# Minibinder variants against the archaeal UPF0147 protein Aboo_0645

Target sequence: MSDKDKLYQEIVSMMEELSEDTSLPRNIRKGISNAKDILTKKEQALDVRIASAIFALDEIANDPNIPVHGRTMVYMIMGKLETLSKELSS

Starting binder sequence: SRAIRERGGRFVRIARIIRGLVEKYPRTDPRARRILVRLATYLADHYRPWVREARPSGAIKRRVERAFRKLARRIAASR

All structures and binding outcomes described here were computed, and none was measured experimentally.

## Round 1: I18R/Y42G/H46R

I18R/Y42G/H46R greatly reduced predicted binding. Binder I18 and Y42 had rested against target F55, with Y42 also hydrogen-bonding to target D58. Disturbing this cover may have been costly, but no reliable complex was modelled. The starting sequence remained the working design.

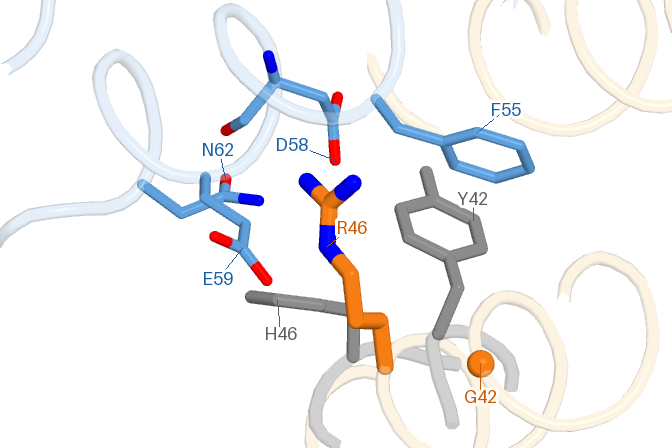
H46R and Y42G are overlaid on the earlier pose near target F55, D58 and E59, with old side chains gray, new ones orange and target residues blue. Throughout, dashed lines are the polar contacts of just the one model drawn; the discussion ignores those that don't recur across predictions.

## Round 2: R13Y/I17M/Y25G

The R13Y/I17M/Y25G variant was predicted to bind far more weakly and could not be placed reliably. It removed the charge that had paired binder R13 with target E82, and the tyrosine that had hydrogen-bonded to target D47 and touched V48.

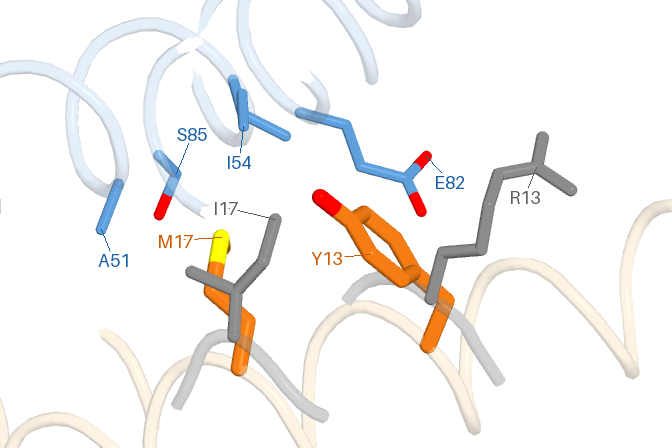
I17M and R13Y are shown near target I54 and E82.

## Round 3: I17M/K24Y/H46R

With I17M/K24Y/H46R, predicted binding fell sharply. Binder M17 reached target I54 and R46 paired with target E59, but Y24 traded a salt bridge to target D47 for contact with S89. That loss may have outweighed the gains.

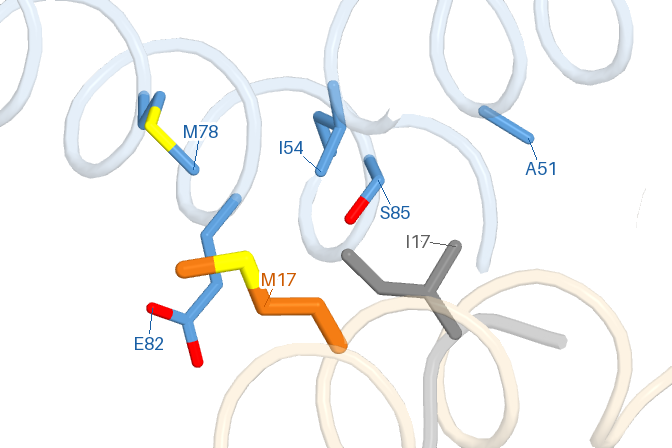
I17M is shown beside target I54 and E82.

## Round 4: R10E/I14K/R34V

R10E/I14K/R34V greatly improved predicted binding and entered the working design. In the binder's first helix, K14 preserved packing against target I54, F55 and D58 while adding salt bridges to D58 and E82. Lysine's hydrocarbon stem and charged tip plausibly suited this mixed surface, although binder E10 now lay near the like-charged D58. Binder V34 made no lasting contact, and no replacement could be credited alone.

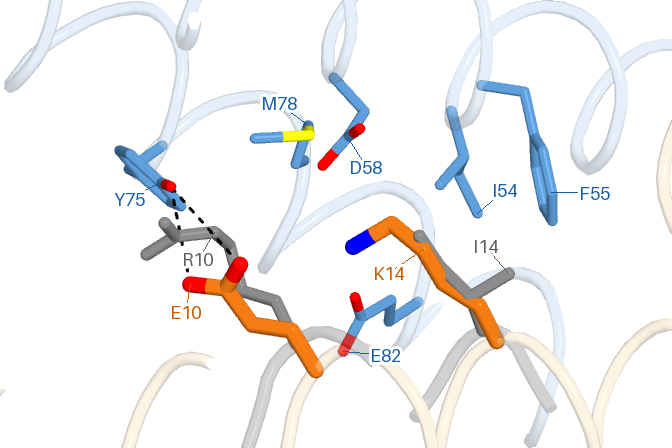
I14K and R10E are shown with target D58, Y75 and E82.

## Round 5: R13H/I17Y/L39F

Predicted binding was greatly reduced by R13H/I17Y/L39F, and the binder's placement became uncertain. Histidine probably could not sustain the salt bridge to target E82, while the larger rings at binder positions 17 and 39 may have crowded the surface around target A51.

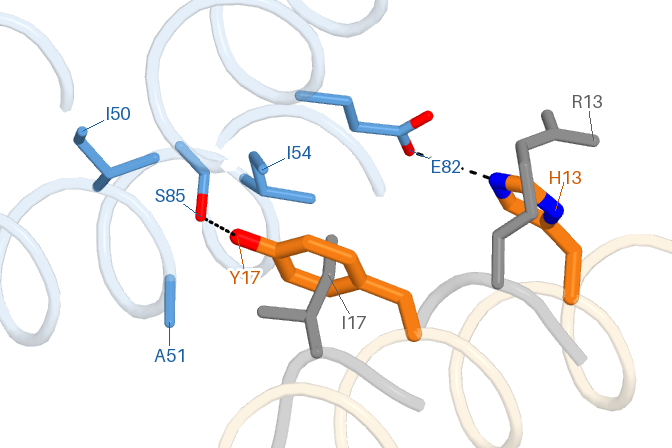
I17Y and R13H are shown near target A51, I54 and E82.

## Round 6: E10R/K14I/H46R

The E10R/K14I/H46R variant was predicted to bind more weakly. Binder R46 gained a salt bridge to target E59, but I14 gave up those to target D58 and E82, and R10 formed none. Poorer pairing of these acids was a possible cause.

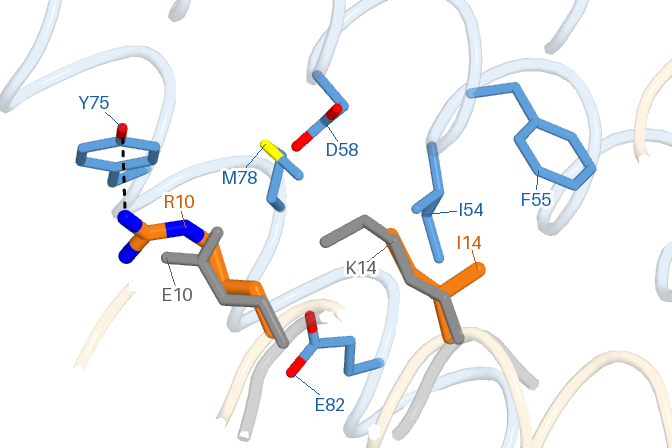
K14I and E10R are shown with target D58, Y75 and E82.

## Round 7: K14I/Y42G/H46R

K14I/Y42G/H46R improved predicted binding and was carried forward. Binder I14 lost the lysine's salt bridges but still touched target I54 and D58. In the binder's second helix, R46 paired with target D58 and E59, lay against F55 and hydrogen-bonded to its backbone, whereas H46 had lacked a stable contact. Removing the bulky binder Y42, about one turn away, probably gave the arginine room.

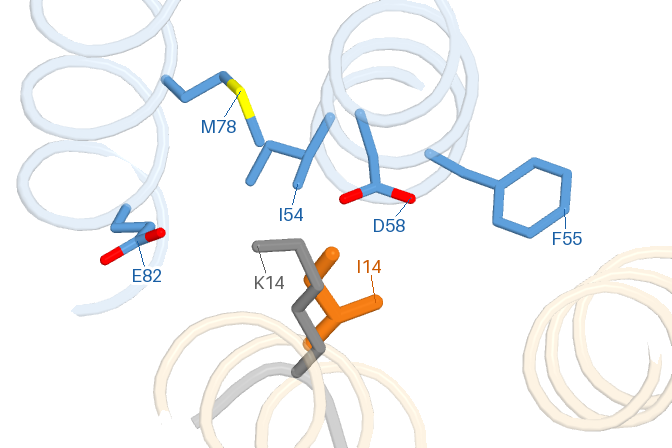
K14I is shown beside target I54, D58 and E82.

## Round 8: E10V/I17V/L39F

Much weaker binding was predicted for E10V/I17V/L39F. Binder V10 lost the hydrogen bond to target Y75, and V17 shifted from target A51 to I54. Binder F39 kept the leucine's partners, so the contacts did not fully explain so large a drop.

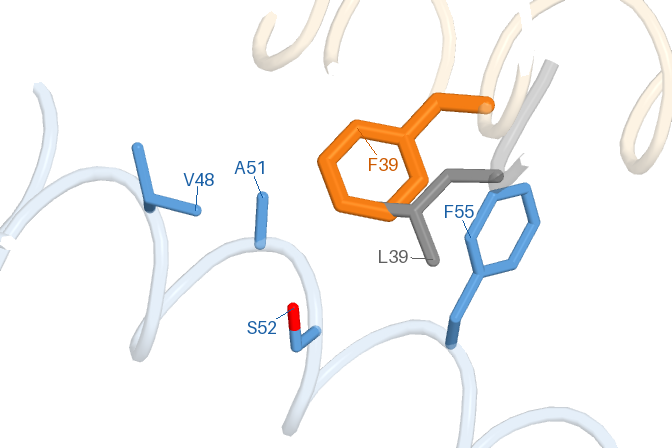
L39F is shown against target A51, S52 and F55.

## Round 9: E10R/V34R/R46N

E10R/V34R/R46N left predicted binding essentially unchanged and was not kept. Binder N46 hydrogen-bonded to target E59 but lacked the arginine's salt bridges. A new bridge from binder R10 to target D58 may have compensated, while binder R34 found no regular partner.

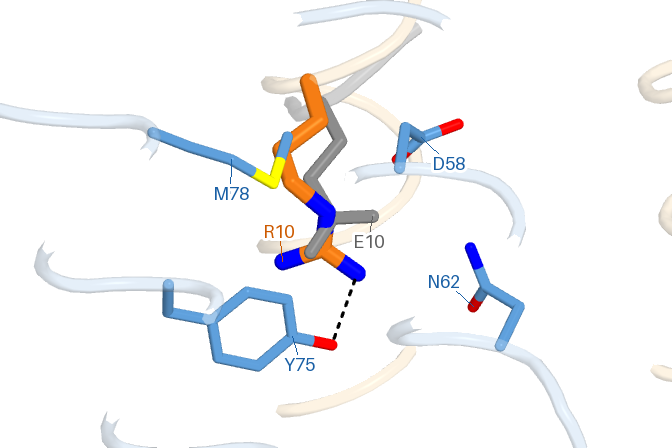
E10R is shown with target D58 and Y75.

## Round 10: R7T/I17H/Y25T

R7T/I17H/Y25T sharply reduced predicted binding and yielded no dependable pose. The threonines were probably too short to reproduce the salt bridge from binder R7 to target D58 or the hydrogen bond from binder Y25 to target D47. Histidine also introduced polarity where isoleucine had met target A51.

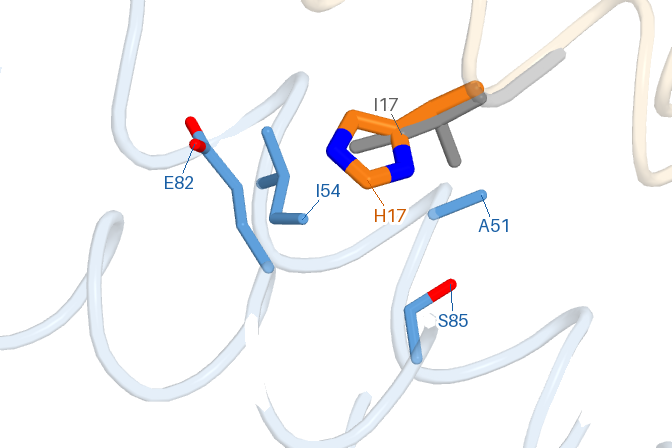
I17H is overlaid on the earlier pose near target A51 and E82.

## Round 11: R7K/E10W/L39Q

Predicted binding was about the same with R7K/E10W/L39Q, and the working design stood. Binder K7 preserved the salt bridge to target D58, and W10 spread across target Y75, M78, G79 and E82. Binder Q39 hydrogen-bonded to target S52 but no longer packed against A51, so gains and losses may have cancelled.

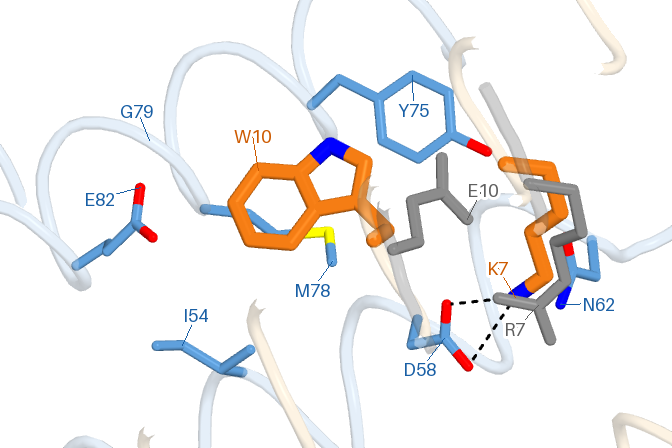
E10W and R7K are shown with target D58, N62, Y75 and M78.

## Round 12: R7T/L39F/G42V

The R7T/L39F/G42V variant was predicted to bind much more weakly, with no trustworthy placement. It removed a positive partner for target D58 and added bulk near target F55, where valine may have obstructed binder R46.

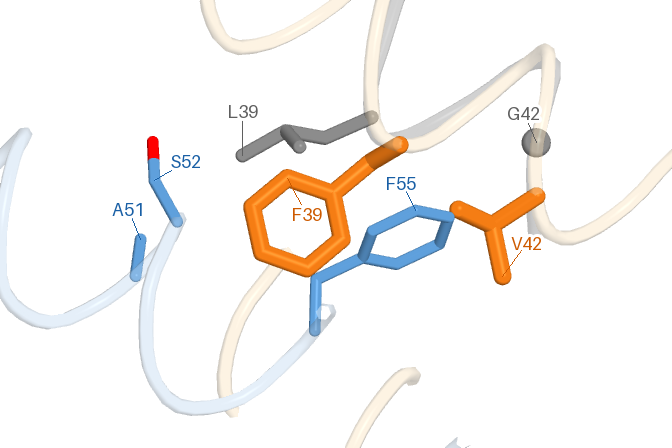
L39F and G42V are overlaid on the earlier pose near target A51, S52 and F55.

## Round 13: E10R/R13M/P26G

The E10R/R13M/P26G variant was predicted to bind more tightly and became the working design. Binder R10 kept the hydrogen bond to target Y75 while removing a negative charge beside D58. Binder M13 exchanged a salt bridge to target E82 for packing against I54 and E82. Either change could have helped, as could an indirect effect of G26, in a binder loop without lasting target contact.

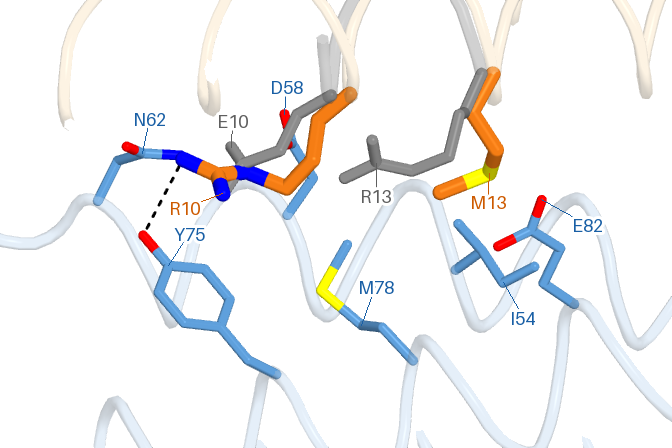
E10R and R13M are shown with target I54, D58, Y75 and E82.

## Round 14: R10H/I14H/L43K

After R10H/I14H/L43K, predicted binding was far weaker and the pose was unresolved. Binder R10, I14 and L43 had contacted target Y75, I54 and F55, respectively. Rigid histidine rings may have fitted poorly, and lysine brought charge to a nonpolar contact.

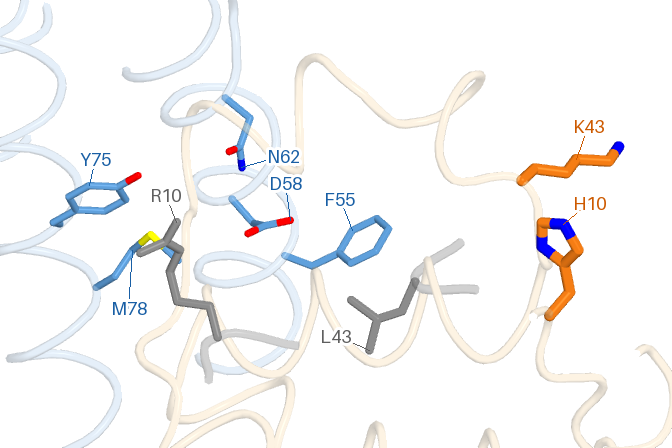
R10H and L43K are overlaid on the earlier pose near target F55, D58 and Y75.

## Round 15: R7L/L39K/R46V

R7L/L39K/R46V greatly reduced predicted binding. Nonpolar residues replaced both binder arginines that had paired with target D58, and they only grazed the target. The binder shifted, and a new salt bridge from its K39 to target E59 apparently could not compensate.

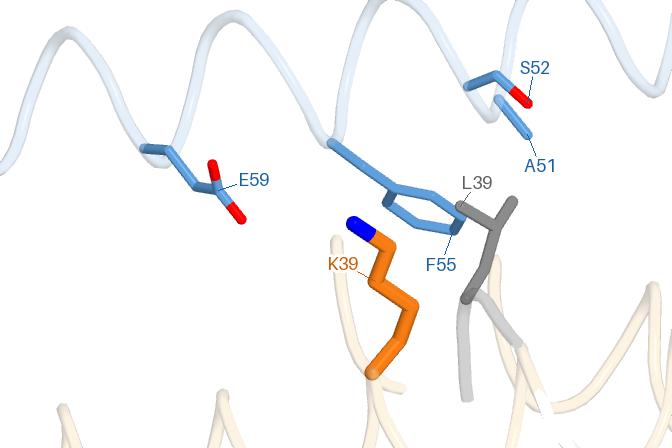
L39K is shown with target F55 and E59.

## Round 16: R10L/I14M/K24N

Weaker binding was predicted for R10L/I14M/K24N. Binder M14 added contact with target F55, but L10 could not hydrogen-bond to target Y75, and N24 lost the salt bridge to target D47. Binder R46 also released target E59. The extra packing seemingly did not offset these polar losses.

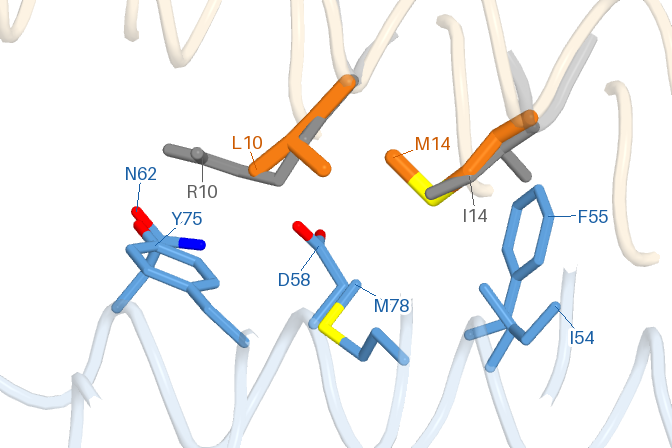
I14M and R10L are shown with target I54, F55 and Y75.

## Round 17: R10L/K24R/R46H

Predicted binding dropped steeply with R10L/K24R/R46H. Binder H46 still touched target F55 and E59 but formed no salt bridges, and L10 again lacked the hydrogen bond to target Y75. Binder R24 did not pair with target D47, suggesting that geometry mattered alongside charge.

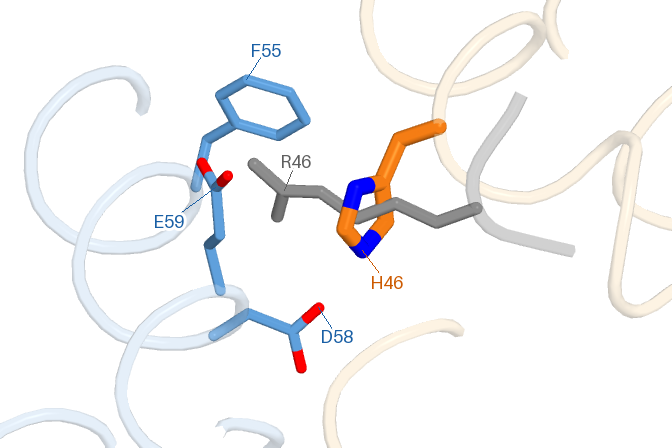
R46H is shown beside target F55, D58 and E59.

## Round 18: M13R/I17L/R46N

M13R/I17L/R46N made little difference to predicted binding and was not retained. Binder L17 preserved contact with target A51, and N46 hydrogen-bonded to target E59. Salt bridges from binder R10 to target D58 and from binder R13 to target E82 may have balanced those lost at position 46.

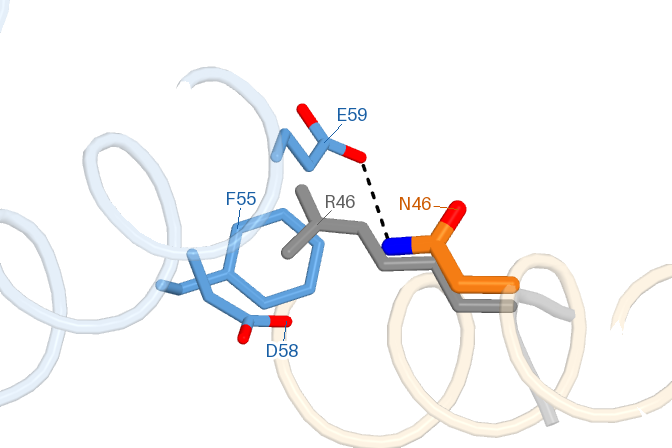
R46N is shown beside target F55, D58 and E59.

## Round 19: R10Y/M13Q/L21I

The R10Y/M13Q/L21I variant was predicted to bind far more weakly. Binder Y10 left target Y75 for D58 and M78, while Q13 lost the methionine's packing against target I54 and E82. Binder I21 still met target D47, but I17 lost its packing on target A51, suggesting a less well seated first helix.

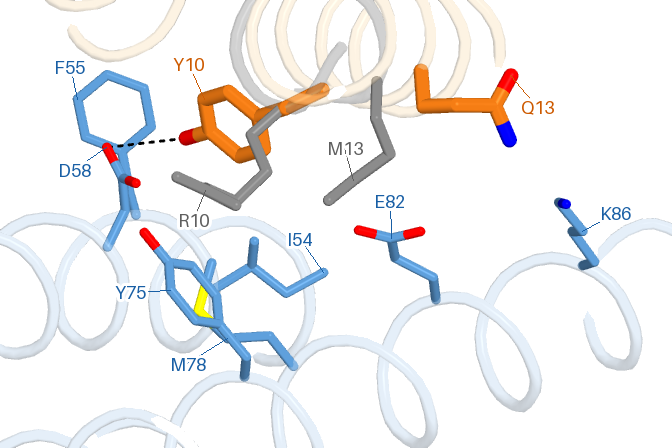
R10Y and M13Q are shown with target I54, D58, Y75 and E82.

## Final design: R13M/P26G/R34V/Y42G/H46R

The best design overall came from round 13 and was predicted to bind far more tightly than the start, with a confidently modelled interface. Binder positions 10 and 14 had returned to their starting residues.

Final sequence: SRAIRERGGRFVMIARIIRGLVEKYGRTDPRARVILVRLATGLADRYRPWVREARPSGAIKRRVERAFRKLARRIAASR

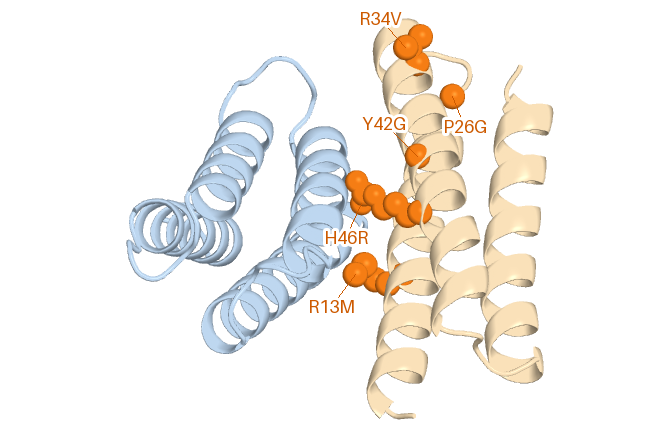
The final complex is shown with the target pale blue, the binder pale orange and side chains differing from the start as orange spheres.

## What the predictions favored

The predictions favored nonpolar packing on target A51, I54 and F55, flanked by positive partners for D47, D58 and E59. Because replacements came in groups, single-position preferences remained inferences.

On the binder, M13, I14, I17, L39 and L43 supplied the packing through aliphatic or methionine side chains. Arginine or lysine at position 7 paired with target D58, while binder L21, K24 and Y25 surrounded target D47. Binder R10 hydrogen-bonded to target Y75, although glutamate and tryptophan were also accommodated. Binder R46 reached both target D58 and E59 when position 42 was glycine, and asparagine was tolerated at 46 when R10 took up D58.

The predictions disfavored variants that removed the charge at binder position 7, replaced K24 or Y25, or placed rings at positions 14, 17 or 39.